# A nanobody on the helices of LuxU

Our target was LuxU, a phosphorelay protein from Vibrio. The site was a largely helical surface, with greasy side chains lying among polar and charged ones.

The target sequence: MDILNKEKIERLSNEIGADNLPVLLDIFLSELSLYKKTLLEDETVDKEKYLREISHALKSSAASFGADRLCHVSIDMDARIKAGEALNPVADLEKMVQHLEETRETYQALVAK

The starting binder, a nanobody of 123 residues: QVQLQESGGGLVQPGGSLRLSCAASGFTSDVVSMNWVRQAPGEGREWVSSIFWRSGRTYYADSVKGRFTIARDNVKNTLYLLMDSLKSDDTAVYYCARISIGDGPDGSPRVSWGQGTQVTVSS

Modelled complex:
């Protein structure tokens, strides 16, 4: 599964306007950075609950911005939760953080070219 | 299908205020963000502000920070842009735009645009 889907990114660019796409991508990356920071640094947050919330949110936002691998991970995690599986607060947190950072880095490399 | 209709534009003096509304009809369950984009005569569309639906986080262009506020009313299914301290450079047609996941099986992004409302700041 590719990290980024060029066809979805091009479709978003065509529909919102190519001049506006970099701004919206920067906003999406800010959302990813916040999710990562909250998972790693905010000790007041119930990590399992937060993973549940962001997995549900990322299904739509990652799909919309062409982040296919992150979208797939989020769909899988959301489906496990809906099936009643308790998330592992170490392994599932590490998996989400890894995919959030992988996606952010790949997009930043694309935008910085 | 979502339909968007803007209102609240008009003629205002510099330093004045306006509140734009964008009424959305249809489902909003797959919404990613709601956005304000403006277009001055003879120019391209310029992004102004966004609200991300799930997080509730708001974002603003540097040119409008501290002067404009994006807000939503989920009961009325309405997006707002509260504009204060208006300048002549704010003269444009203002569009609301909805980014969502399309109904198709591939989950491709979709952008729905309103018709726009004219804001004129006369100096």

Every structure and binding effect I describe was computed, and none was measured. Numbering runs sequentially along each chain, not by an antibody scheme. Substitutions were always in the binder, and each variant was built from and compared with the baseline, the best design up to that point.

## CDR2 and CDR3 beside the target's E31 and R11

Given R57E, the variant was expected to fall far short of the baseline in binding. In CDR2, R57 had formed a salt bridge with target E31 and rested against target L34. The variant could not be placed reliably, but I would suspect repulsion between the two glutamates.

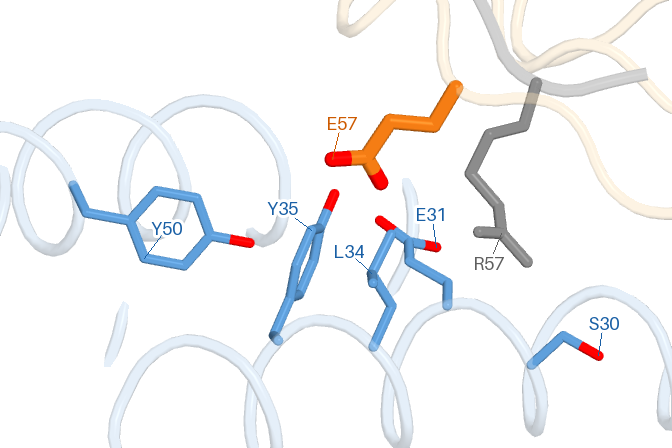
R57E near target E31 and L34, with the old side chain gray, the new one orange and target residues blue. The close-ups each come from a single predicted structure, whose polar contacts are dashed; the discussion ignores those that don't recur across predictions.

The predicted binding outcome for S108T, in CDR3, was a wash. Serine had touched target R11 and hydrogen-bonded to it. Threonine kept only the packing, so that bond seemed dispensable.

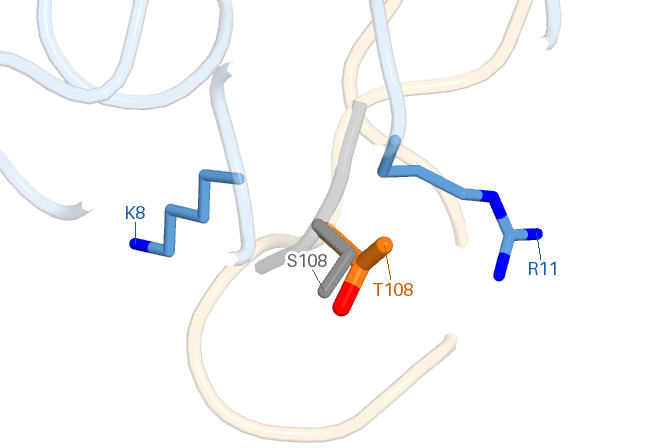
S108T with target K8 and R11.

S108D probably left binding about as tight, according to the prediction. Aspartate replaced the hydrogen bond to target R11 with a salt bridge, whose attraction may have been offset by the cost of taking water away from the charges. Serine stayed.

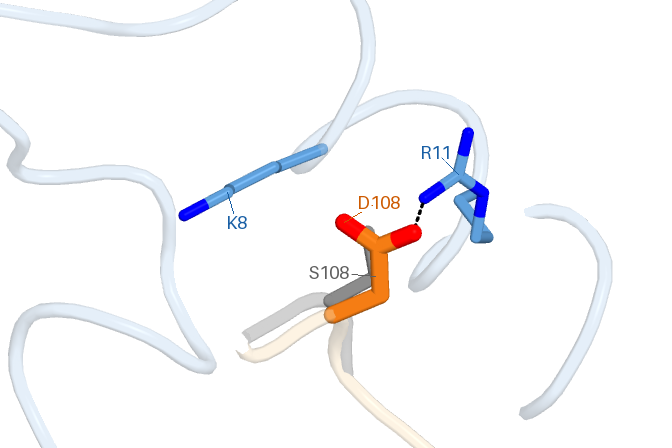
S108D with target K8 and R11.

## Across the CDR2 and CDR3 surfaces

If I had to sum up the prediction for Y59R with D106W, it would be much worse. Y59 in CDR2 had lain against target I27 and hydrogen-bonded to target E31. D106 in CDR3 had made a backbone hydrogen bond to target K8 and a salt bridge to target R11. With no dependable arrangement for the variant, I could not divide the blame.

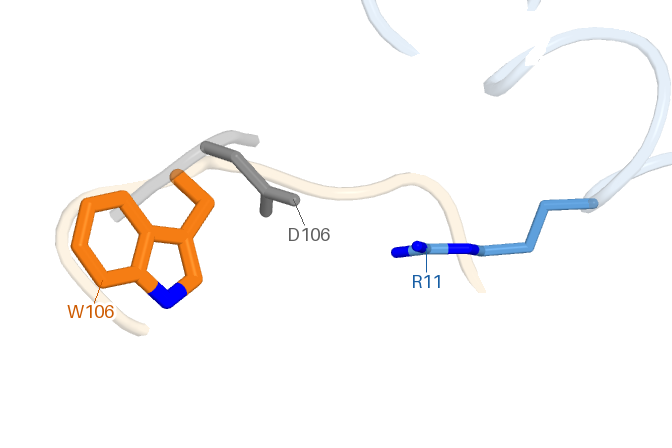
D106W near target R11, with the variant laid onto the earlier design's pose.

At a glance, R54I with P109W seemed to hurt predicted binding badly. In CDR2, isoleucine kept target A57 but lost arginine's hydrogen bond and packing with target H56. In CDR3, tryptophan kept target L12 and S64 while trading K8 for R11 and E15. Binder I99, I101 and D106 also lost contacts, so the bulky ring may have displaced the loop, although neither substitution was tested alone.

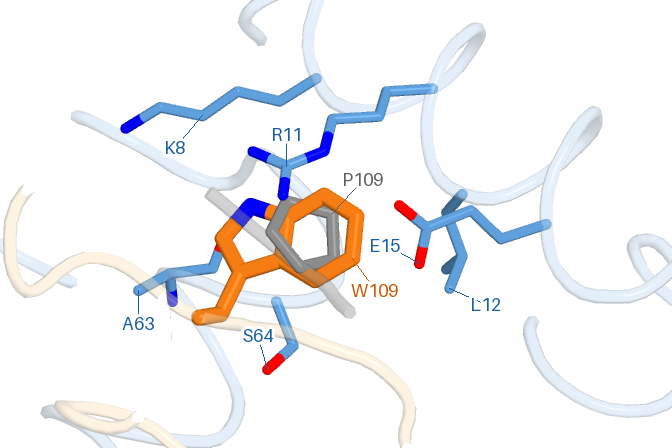
P109W among target K8, R11, L12, E15 and S64.

With S50P and S55Y in CDR2, the variant was expected to bind far more weakly than the baseline. S50 had only grazed target L24 and I27, while S55 had hydrogen-bonded to target E31. No trustworthy placement emerged. Proline might have strained the backbone, or tyrosine might have crowded the interface.

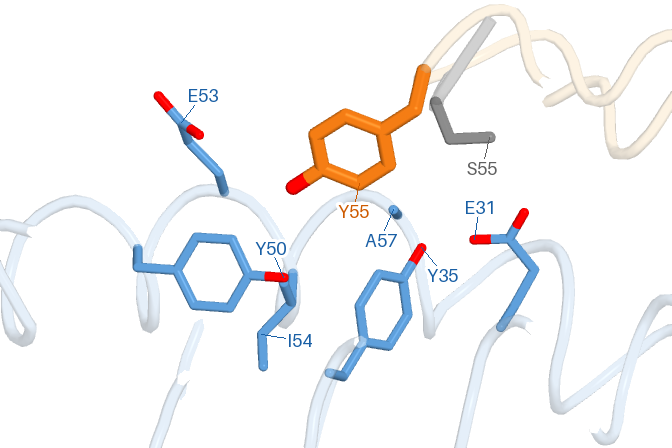
S55Y near target E31, Y35 and A57.

For A97G with I99E, in CDR3, the computed outcome was a heavy loss. A97 had brushed target I16, and I99 had leaned on target L12. The variant's position was uncertain, leaving a charge on greasy surface and a loosened backbone as plausible causes.

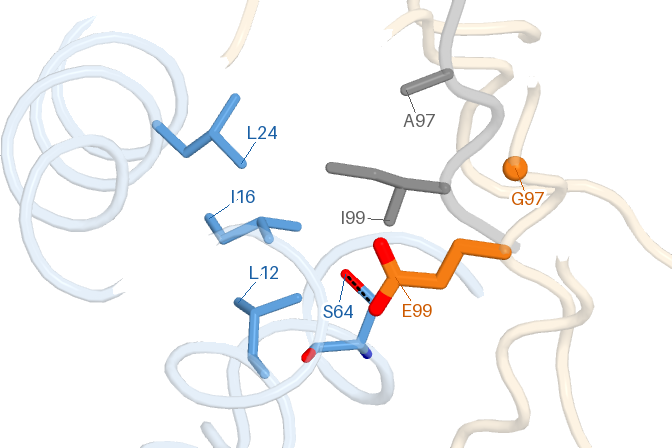
I99E and A97G near target L12, I16, L24 and S64.

S108R, by the prediction, probably left the binder holding less tightly. Unlike serine, arginine hardly reached target R11. Binder D106 also lost its backbone bond to target K8, and binder P109 came off target L12. Since threonine and aspartate had been tolerated, I would infer that a long, positive side chain sat poorly beside the target's arginine.

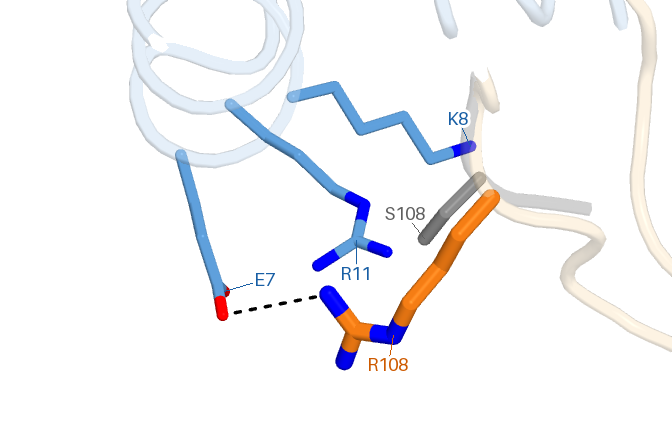
S108R with target E7, K8 and R11.

In a word, the prediction for I99L was better. Isoleucine had touched target L12, and leucine kept that contact while reaching target S64 and F65. Moving the branch one carbon outward apparently fitted this largely nonpolar patch more closely. This variant replaced the starting design as the baseline.

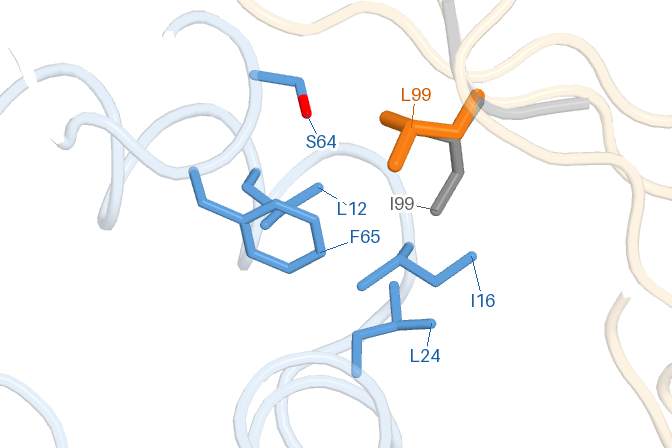
I99L among target L12, S64 and F65.

On a quick look, R57L seemed to hurt modelled binding. Leucine still lay against target E31 and L34, but the salt bridge was gone, as was binder Y59's hydrogen bond to E31. The binder's framework W47 shifted its contacts, and its L99 lost target S64. Packing alone apparently could not replace the charge.

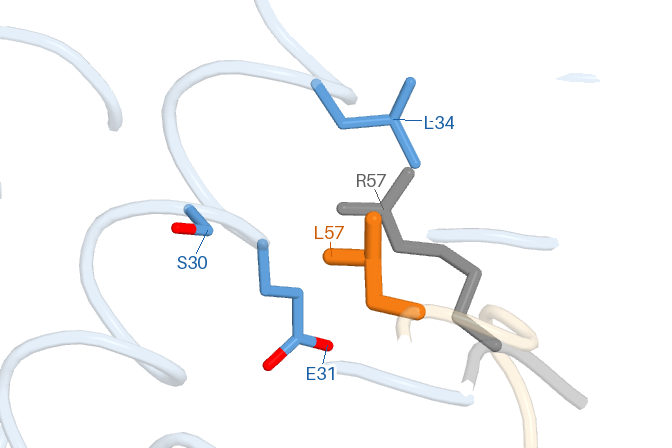
R57L beside target S30, E31 and L34.

Given I101V and D106Q, both in CDR3, the variant was expected to surpass the baseline in binding. Valine kept the contacts with target S60, A63 and S64, and glutamine kept the backbone bond to target K8. Aspartate's earlier salt bridge was already absent from this baseline. Binder P109 gained a backbone hydrogen bond to target R11, perhaps because the loop settled differently. I could credit neither substitution alone, and both were carried forward.

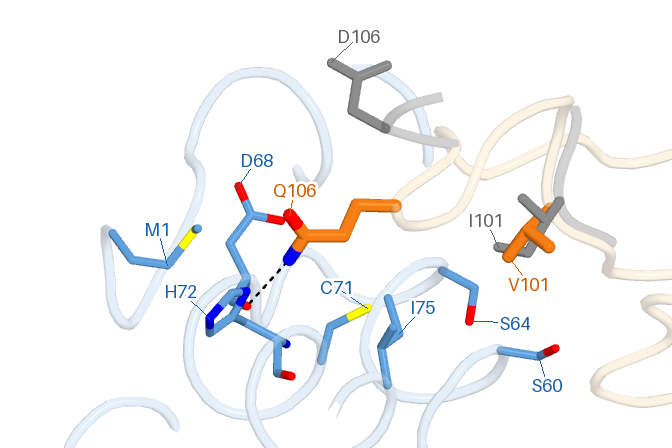
I101V and D106Q with target S60, S64, D68 and C71.

The predicted outcome for Y59L was a large loss. Tyrosine had packed against target I27 and E31 and hydrogen-bonded to the latter, whereas the leucine variant found no convincing placement. The ring, its hydroxyl or both presumably mattered.

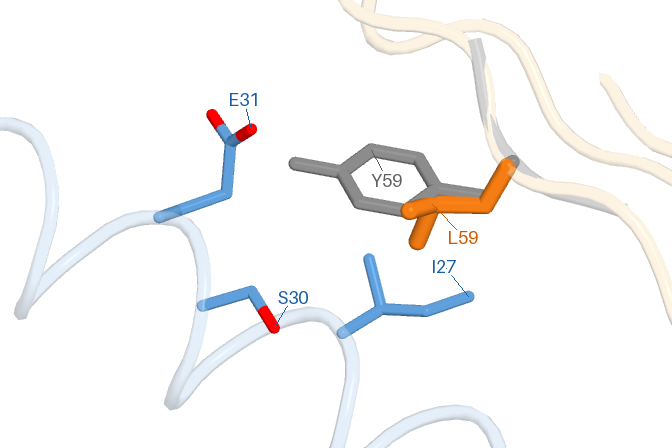
Y59L near target I27, S30 and E31, with the variant laid onto the earlier design's pose.

## Around the target's K8 and H56

G107L, in CDR3, probably left modelled binding about as tight. The backbone bond to target K8 survived, and leucine added a contact with target A63 that brought no evident benefit. Glycine stayed.

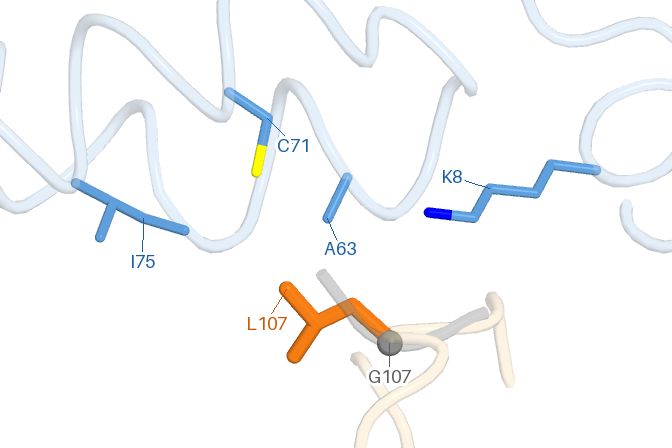
G107L with target K8, A63, C71 and I75.

My word for the prediction on R54D would be neutral. Aspartate kept target A57 but gave up the hydrogen bond and packing with target H56. Arginine stayed, though its apparent dispensability made P109W my likelier suspect in the earlier pair.

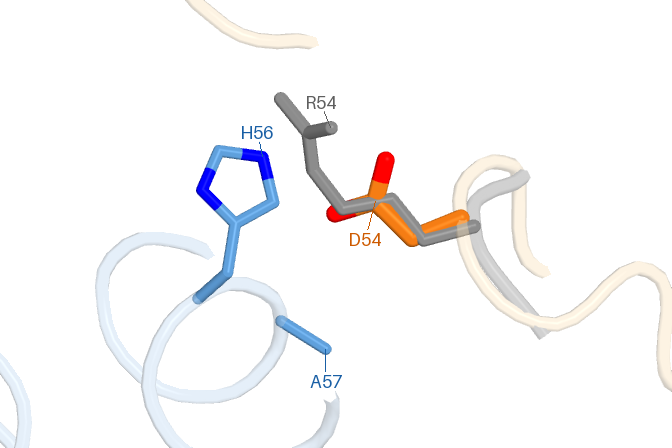
R54D with target H56 and A57.

In brief, Q106L seemed neutral for predicted binding. Leucine exchanged the backbone bond to target K8 for packing against target M1, D68 and C71, possibly an even trade. The baseline kept glutamine.

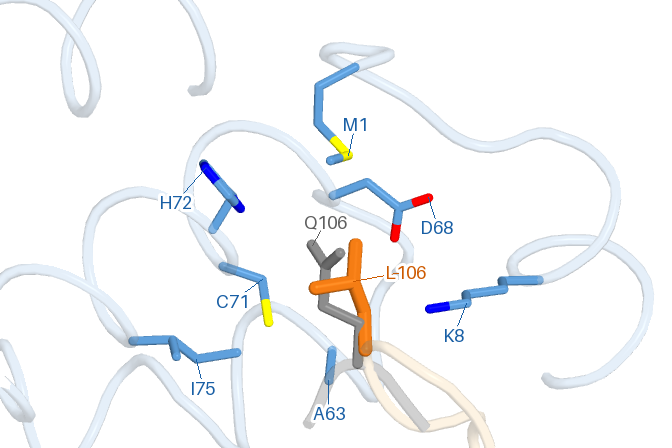
Q106L among target M1, K8, D68 and C71.

## Around the target's E31 and F65

Given F52W, in CDR2, the variant was expected to bind more tightly than the baseline. Phenylalanine had sat against target I27, E31 and F65. Tryptophan held those and added target F28 and S61, suggesting that the larger ring filled this partly aromatic surface better. It joined the baseline.

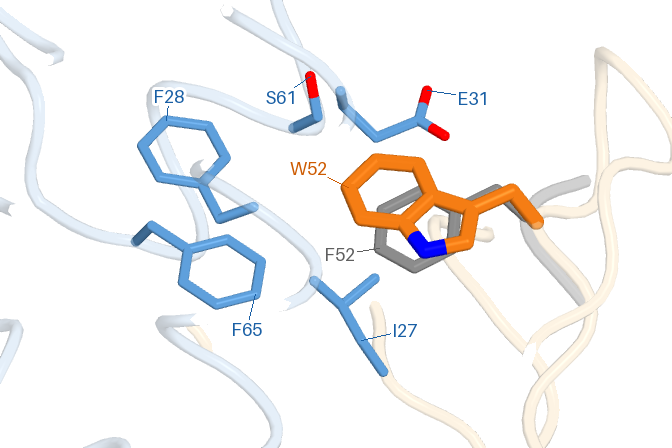
F52W among target I27, F28, E31, S61 and F65.

The computed outcome for R57Y with R110K was a loss. Tyrosine kept target L34 but lacked the salt bridge to target E31, while CDR3 position 110 only skimmed target E15 with either side chain. The missing bridge fitted the other results at position 57, though this pair did not isolate it.

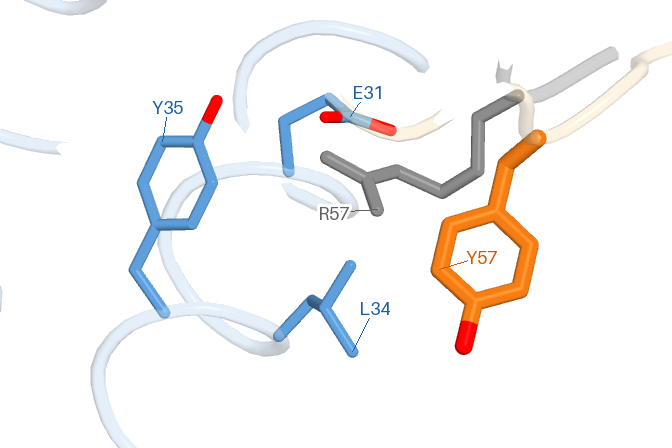
R57Y beside target E31, L34 and Y35.

L99S, going by the prediction, probably left binding far weaker. Leucine had rested on target S64 and F65, but serine scarcely reached S64, and the binder's framework R45 lost its backbone bond to target N20. A small polar side chain presumably left the patch unfilled.

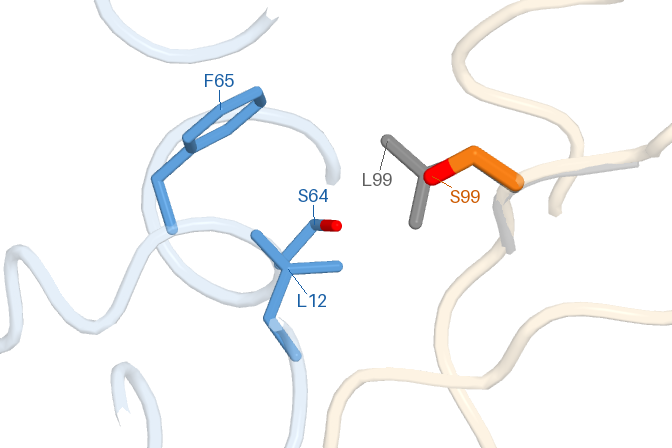
L99S with target L12, S64 and F65.

## The whole interface

The best design carried F52W, I99L, I101V and D106Q. It was predicted to bind far better than the start, with a confidently modelled interface.

Its sequence: QVQLQESGGGLVQPGGSLRLSCAASGFTSDVVSMNWVRQAPGEGREWVSSIWWRSGRTYYADSVKGRFTIARDNVKNTLYLLMDSLKSDDTAVYYCARLSVGDGPQGSPRVSWGQGTQVTVSS

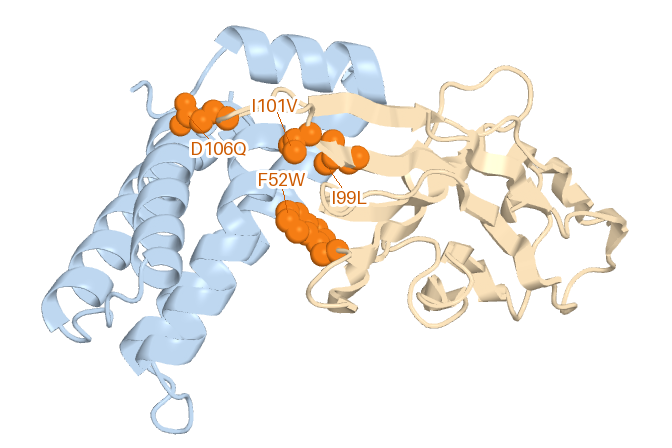
The final complex, with the target pale blue, the binder pale orange and side chains that differ from the start as orange spheres.

So what did LuxU want from a binder? In CDR2, the predictions favored a large aromatic at 52 against target I27, F28 and F65, with arginine at 57 and tyrosine at 59 engaging target E31. In CDR3, they favored leucine at 99 against target S64 and F65, and valine at 101 together with glutamine at 106.

Binder P109 lay against target K8, R11, L12 and S64. The binder's V111 and W113 held target E15 and I16, and its W47 held target N20, V23 and I27, though those three positions were never varied.

Binder positions 54, 106, 107 and 108 tolerated some single substitutions without gain. The predictions argued against removing the positive charge at 57, replacing tyrosine with leucine at 59, putting arginine at 108 or making 99 polar, and more tentatively against a bulky ring at 109.